The target is a protein from Eubacteriales annotated as a cyclase. Its site is mostly helical, mixing hydrophobic side chains with a few charged ones, and includes both ends of the chain.

Target sequence: MINPAMIFKIKSSWERFTASHPKFPKFLQAAAANDVMREGTILEINITTPEGRELSTNLKLTTDDLQLIDDIKNMTR

The starting binder is a 122-residue nanobody: QVQLVETGGGLVQAGGSLRLSCAASGNIDDFDFLGWYRQAPGKQRELVAAIIFRDPLYYADSVQGRFTISRDNAKNAVYLQMNSLTPEDTAVYFCNAMIVIPLDPDKPDDYWGQGTQVTVSS

Computed backbone of the complex, before any changes:
């Protein structure tokens, strides 16, 4: 269920997020470039807590994962 | 820089029809939100219809069933077909194109036309 108020709230929330994290939209722009997000691409995810604990994982993109990403992009396009 | 130019406004009798056009200088596929707003004298500007994420997902209650928003990617244009017009539809109509989640902070993400007057006489 989409209404205009939700769209405007999403936009304002994104603007606040990118103001706090200016490198992240640039990273997403680079990640969206051709030849980056494809079958076999590895995403590495690292989390460091304020206490210094580290959690890490990775995933290798499959064809199904790429379809999900494309579905999400079509919802926003 | 994207420019939006509205055309198709004018004077029409109640019950009549008009089709508004919004020609864009940039690619309308770049925008997540394509909308028509209107502003009547003494009233706040209101969203009338919108294509959101490529679907015509919104119509104001006052125009539901009478107005149809559409797009033509080949002509790079957005349209508002207005049927069964009443004097309450009299307003300046504005075209809007917006990116909801912009990734390039150096590029404008919200564009407006200068408006076209629609006057419906009784």
């Amino acid at each position: 269920m989409i209404n205009p108020a939700m769209i405007f709230k999403i936009k304002s929330s994104w603007e606040r997020f990118t103001a706090s994290h200016p490198k992240f939209p640039k990273f997403l722009q680079a990640a969206a470039a051709n030849d980056v997000m494809r079958e076999g691409t590895i995403l590495e995810i690292n989390i460091t807590t304020p206490e210094g604990r580290e959690l890490s994982t990775n995933l290798k993109l499959t064809t199904d994962d790429l379809q999900l990403i494309d579905d999400i992009k079509n919802m926003t396009r | 820089q994207v420019q939006l130019v509205e055309t198709g406004g004018g004077l029409v009798q109640a019950g009549g029809s008009l089709r508004l056009s919004c020609a864009a200088s940039g690619n309308i596929d770049d925008f997540d939100f394509l909308g028509w707003y209107r502003q009547a004298p003494g009233k706040q500007r209101e969203l009338v219809a919108a294509i959101i994420f490529r679907d015509p997902l919104y119509y104001a209650d006052s125009v539901q069933g009478r107005f149809t928003i559409s797009r033509d990617n080949a002509k790079n244009a957005v349209y508002l077909q207005m049927n069964s017009l009443t004097p309450e539809d009299t307003a300046v109509y504005f075209c809007n194109a917006m990116i909801v989640i912009p990734l390039d902070p150096d590029k404008p993400d919200d564009y407006w036309g200068q408006g076209t007057q629609v006057t419906v006489s009784s």

Residues are numbered sequentially along each chain, not by an antibody scheme. At the start, the nanobody's CDR3 lies across a stretch of the target that includes Ile10, Lys11 and Trp14, while CDR1 meets target Phe8 and CDR2 reaches target Ile2, Pro4, Ile7 and Arg77. All structures and binding effects here are computed, not measured, and may be mistaken.

## Round 1: Pro105→Leu

Pro105→Leu in CDR3 makes predicted binding stronger. Proline only grazes target Lys26, whereas leucine rests against target Thr18 and Pro25, probably extending the loop's hydrophobic footprint. Binder Tyr58 also picks up a contact with target Met1. The substitution is carried forward.

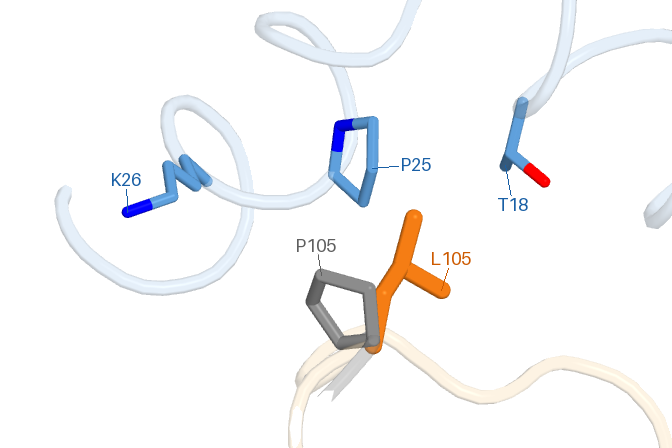
Pro105→Leu, with the old side chain in gray, the new one in orange, and target Thr18, Pro25 and Lys26 in blue. These views use one predicted model apiece and draw its polar contacts as dashes; the discussion ignores those that don't recur across predictions.

## Round 2: Asp30→Glu

With Asp30→Glu in CDR1, predicted binding is about the same. Aspartate just brushes target Arg77, and the longer glutamate finds no lasting partner, so this position seems peripheral. Binder Tyr58 loses target Met1 at no evident cost. Asp30 stays.

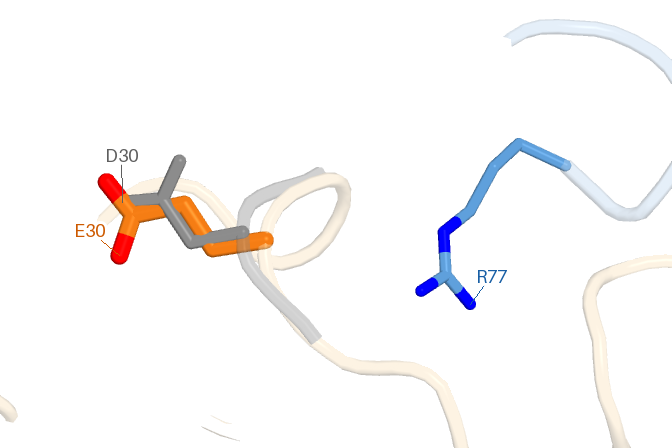
Asp30→Glu, shown with target Arg77.

## Round 3: Leu105→Phe

Leu105→Phe in CDR3 gives weaker predicted binding than the best design so far. Both side chains lie against target Thr18 and Pro25. The contact between binder Tyr58 and target Met1 disappears, but that was harmless in round 2, so the contacts do not explain the drop. The rigid ring may simply fit less well, and leucine is kept.

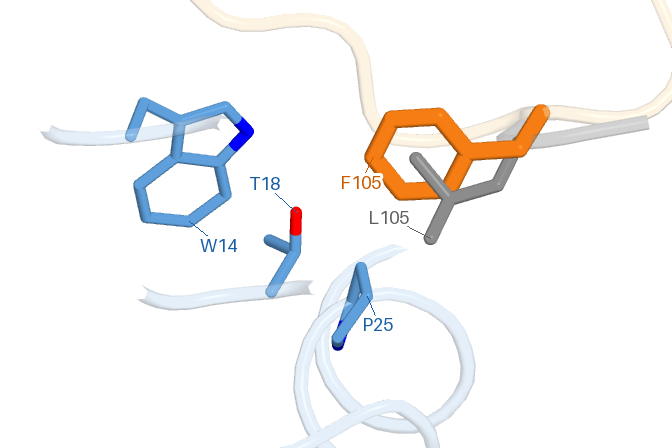
Leu105→Phe, with target Trp14, Thr18 and Pro25.

## Round 4: Arg54→Gly

Predicted binding hardly moves with Arg54→Gly in CDR2. The arginine leans on target Arg77 and hydrogen-bonds to its backbone, while glycine makes no consistent contact, and binder Tyr58 again loses target Met1. Removing a positive charge beside another may offset the lost interactions. The substitution is not adopted.

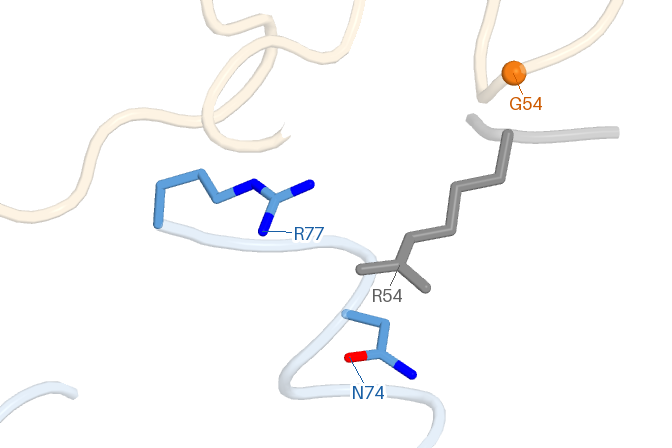
Arg54→Gly, with target Asn74 and Arg77.

## Round 5: Asp32→Ser and Pro56→Asn

Asp32→Ser in CDR1 and Pro56→Asn in CDR2 together strengthen predicted binding. Position 32 trades a salt bridge with target Arg77 for simple packing against it, and position 56 touches target Ile2 before and after. Binder Arg54 loses its hydrogen bond to the backbone of target Arg77 and now sits near that residue's positive charge. These contacts do not account for the gain, and neither substitution can be credited alone. Both are carried forward.

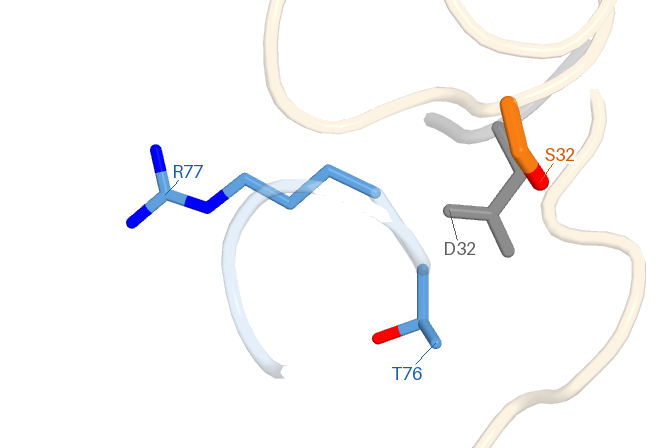
Asp32→Ser, with target Thr76 and Arg77.

## Round 6: Arg54→Gln

Arg54→Gln leaves predicted binding essentially unchanged. The neutral amide removes the like-charge pairing with target Arg77 but only skims that residue and target Asn74. Any repulsion from this CDR2 arginine therefore appears minor, and Arg54 remains.

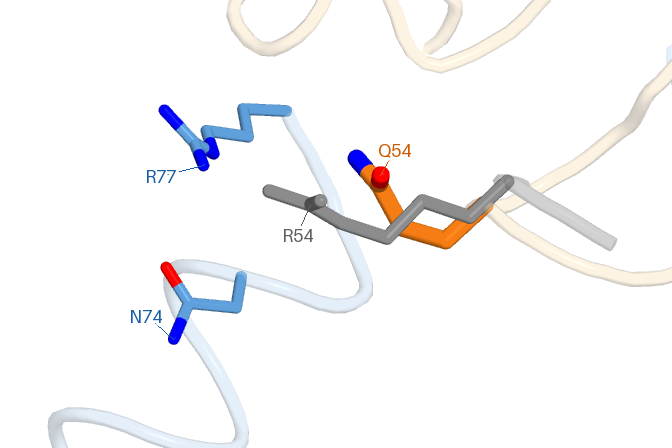
Arg54→Gln, with target Asn74 and Arg77.

## Round 7: Val100→Arg

After Val100→Arg in CDR3, predicted binding is much weaker. Valine nestles among target Ile7, Ile10 and Lys11 at the center of the site. The arginine variant cannot be placed reliably on the target, so its contacts are unknown. A long, positive side chain is probably hard to bury between isoleucines and next to a lysine. Valine stays.

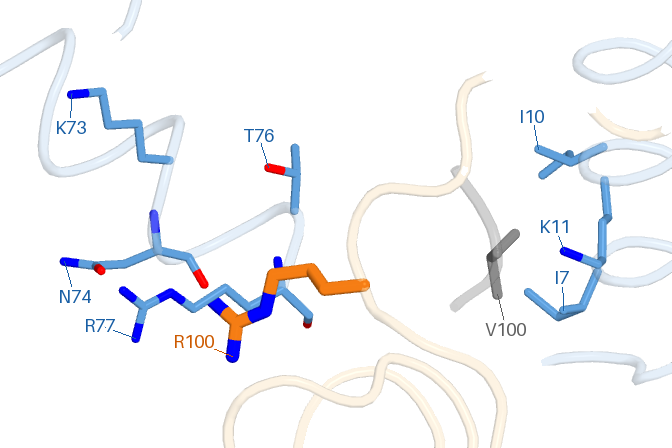
Val100→Arg laid onto the earlier design's pose, with target residues including Ile7, Ile10 and Lys11.

## Round 8: Asn56→Ser

Asn56→Ser in CDR2 has no clear effect on predicted binding. Serine meets target Ile2 as asparagine does, and as proline did earlier, which suggests that this contact needs no particular side chain. The best design so far keeps Asn56.

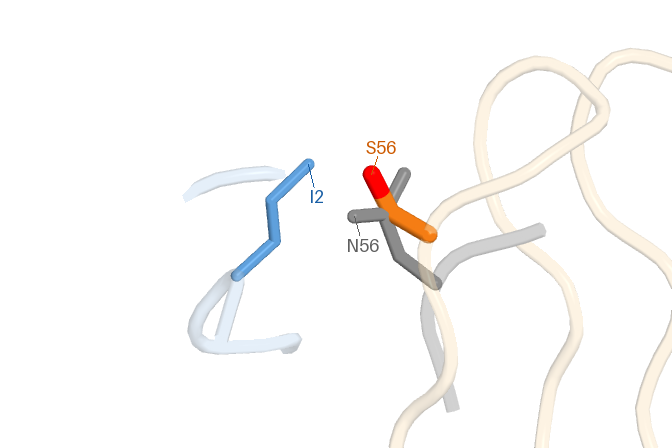
Asn56→Ser, shown with target Ile2.

## Round 9: Phe33→Trp and Tyr58→Phe

When Phe33→Trp in CDR1 is combined with Tyr58→Phe in CDR2, predicted binding stays level. The larger tryptophan keeps target Phe8 and also reaches target Pro4 and Ile7, while position 58 sits on target Pro4 with or without its hydroxyl. The wider contact brings no net benefit, although opposing effects could be cancelling. Neither substitution is kept.

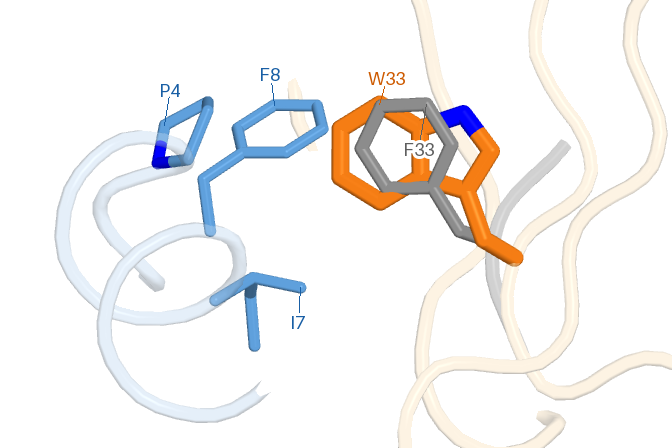
Phe33→Trp, with target Pro4, Ile7 and Phe8.

## Round 10: Phe31→Leu and Leu105→Phe

Pairing Phe31→Leu in CDR1 with Leu105→Phe in CDR3 weakens predicted binding. Position 31 loses a faint contact with target Arg77. Leu105 at this stage rests only on target Pro25, and phenylalanine adds target Thr18. Binder Arg54 exchanges its like-charge pairing with target Arg77 for a hydrogen bond between their backbones.

These mostly favorable-looking changes leave the loss unexplained. Round 3 makes Phe105 a likely contributor, but Leu31 may share the cost. Both are dropped.

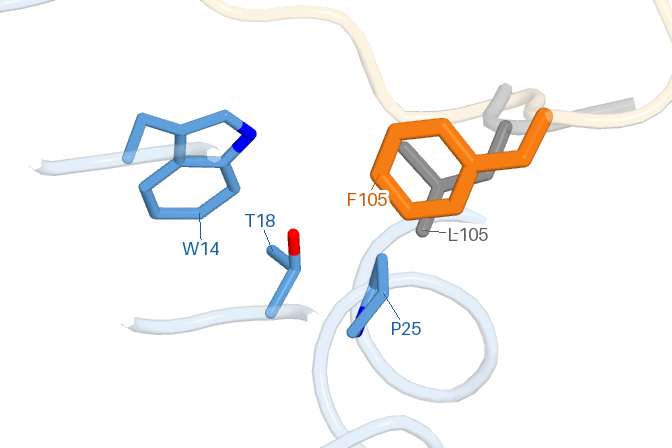
Leu105→Phe, with target Trp14, Thr18 and Pro25.

## Round 11: Ile101→Phe

Ile101→Phe in CDR3 yields stronger predicted binding. Both residues press against target Ile10 and Trp14, but the aromatic ring plausibly covers this hydrophobic surface more fully. Elsewhere, binder Asp29 gains a salt bridge with target Arg77, and binder Arg54 gains a backbone-to-backbone hydrogen bond with it, so some of the benefit may be indirect. Phe101 joins the best design so far.

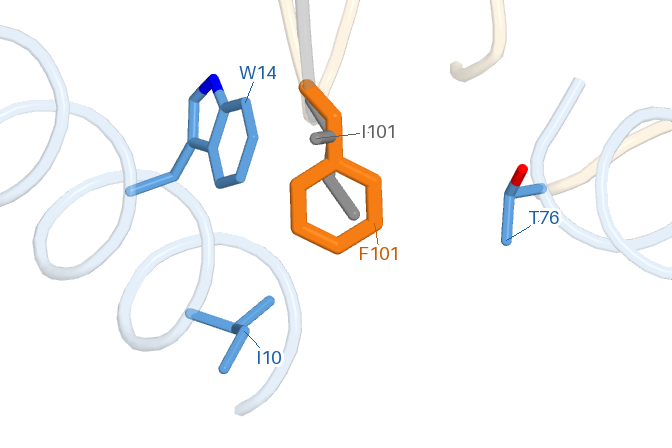
Ile101→Phe, with target Ile10, Trp14 and Thr76.

## Round 12: Phe53→Gly

With Phe53→Gly in CDR2, predicted binding is weaker. The ring lies against target Ile7 and Thr76, whereas glycine makes only glancing contact with target Asn74 and Met75. Binder Arg54 also loses its backbone hydrogen bond to target Arg77. Binder Phe101 now reaches target Thr76, but this apparently cannot replace the missing hydrophobic bulk. Phe53 is retained.

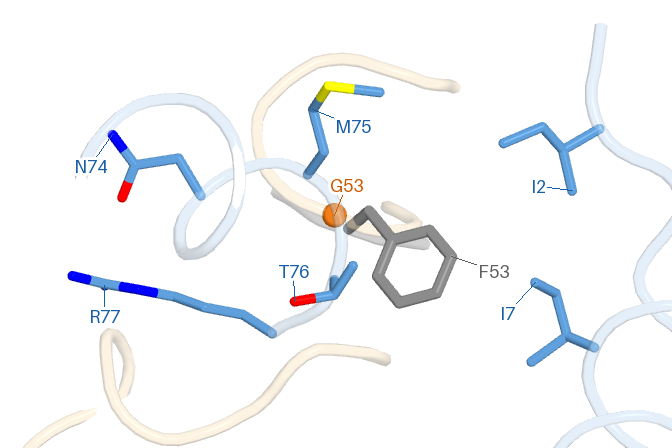
Phe53→Gly, with target residues including Ile7, Asn74, Met75 and Thr76.

## Round 13: Phe31→Leu and Arg54→Leu

Phe31→Leu in CDR1 plus Arg54→Leu in CDR2 makes predicted binding weaker. Leu54 preserves the backbone hydrogen bond with target Arg77, but position 31 no longer brushes that residue, and binder Asp29 loses its salt bridge to it. That broken bridge may explain the result. Leu31 also features in round 10, yet it is never tested alone, so its role is uncertain. The pair is set aside.

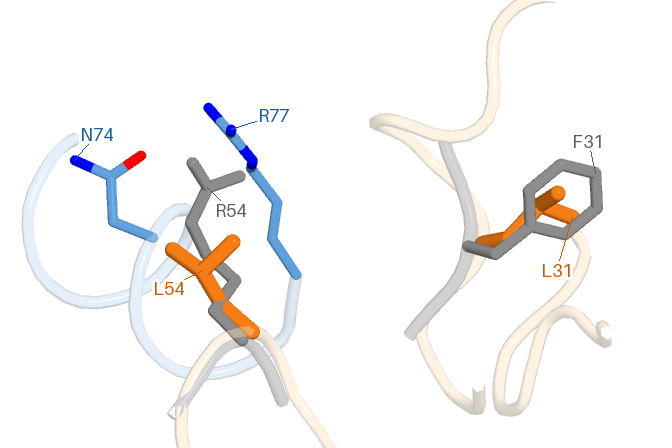
Arg54→Leu and Phe31→Leu, with target Asn74 and Arg77.

## Round 14: Tyr58→Val

Tyr58→Val in CDR2 roughly matches the best design so far in predicted binding. Valine still contacts target Pro4, suggesting that a small hydrophobic side chain serves as well as a ring here. Tyr58 stays in place.

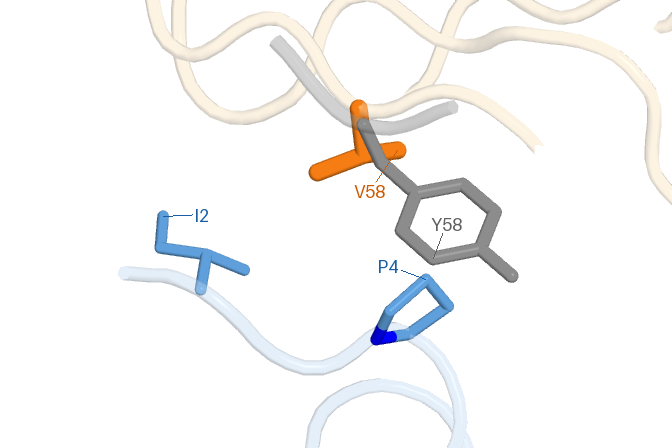
Tyr58→Val, with target Ile2 and Pro4.

## Round 15: Leu103→Arg

Leu103→Arg in CDR3 results in weaker predicted binding. Leucine fits among target Trp14, Pro25, Leu28 and Gln29. Arginine keeps the other partners but loses Trp14, and its charge is probably unwelcome in this largely nonpolar patch. Leucine is kept.

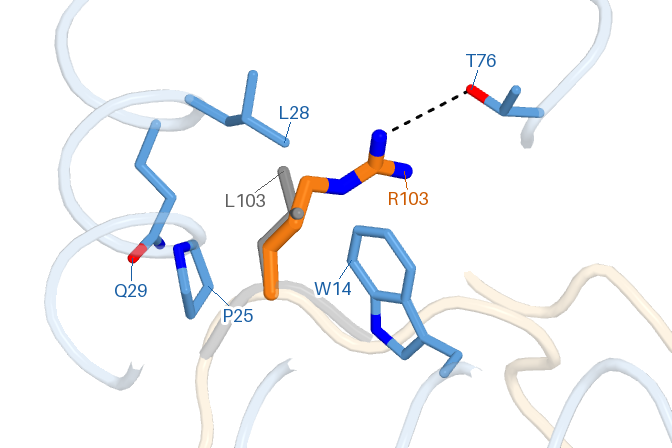
Leu103→Arg, with target residues including Trp14, Pro25, Leu28 and Gln29.

## Round 16: Met98→Glu

Met98→Glu in CDR3 weakens predicted binding. Methionine lies along target Phe8 and Lys11, while glutamate scarcely reaches either and forms no salt bridge with the lysine. The position seems to need nonpolar contact more than an opposite charge. A new contact between binder Phe101 and target Thr76 does not make up the difference, and Met98 remains.

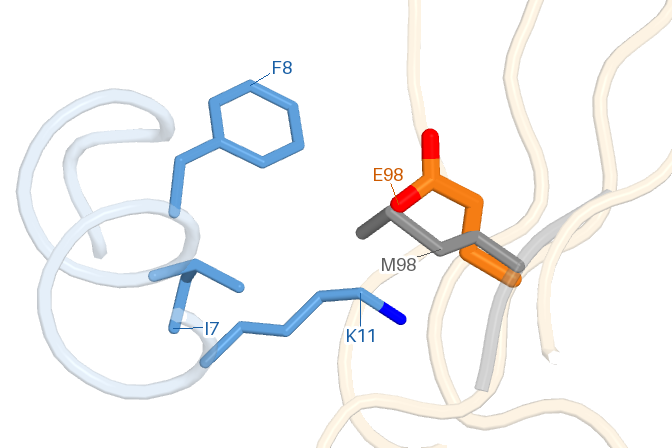
Met98→Glu, with target Ile7, Phe8 and Lys11.

## The final design

The best design overall comes from round 11 and carries Asp32→Ser, Pro56→Asn, Ile101→Phe and Pro105→Leu. Its predicted binding is much stronger than that of the starting nanobody, though confidence in the modelled interface is moderate.

Final sequence: QVQLVETGGGLVQAGGSLRLSCAASGNIDDFSFLGWYRQAPGKQRELVAAIIFRDNLYYADSVQGRFTISRDNAKNAVYLQMNSLTPEDTAVYFCNAMIVFPLDLDKPDDYWGQGTQVTVSS

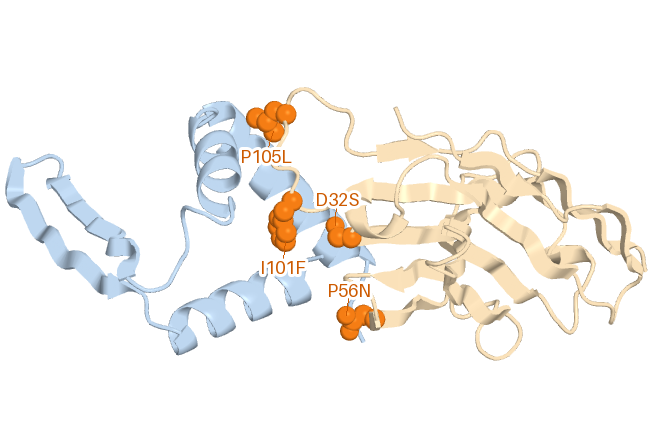
The final complex, with the target in pale blue, the binder in pale orange, and side chains that differ from the start as orange spheres.

## What this target wants

The predictions favor a hydrophobic CDR3. Binder Met98 and Val100 cover the region around target Ile7, Phe8 and Lys11, while binder Phe101 and Leu103 flank target Trp14. Shape appears to matter too: phenylalanine is preferred to isoleucine at 101, but leucine is preferred to both proline and phenylalanine at 105. In CDR2, the ring of Phe53 is worth keeping against target Ile7 and Thr76.

The modelled interface also has backbone hydrogen bonds from binder Ile99 to target Lys11 and from binder Pro102 to target Trp14, plus salt bridges from binder Asp109 to target Lys11 and binder Asp29 to target Arg77. None of these binder residues is tested directly. Binder Ser32 and Asn56 are favored as a pair, while positions 30, 54, 56 and 58 tolerate the single substitutions tried.

The predictions argue against the charged replacements tried at binder positions 98, 103 and above all 100, against stripping the side chain from 53, and against an aromatic ring at 105.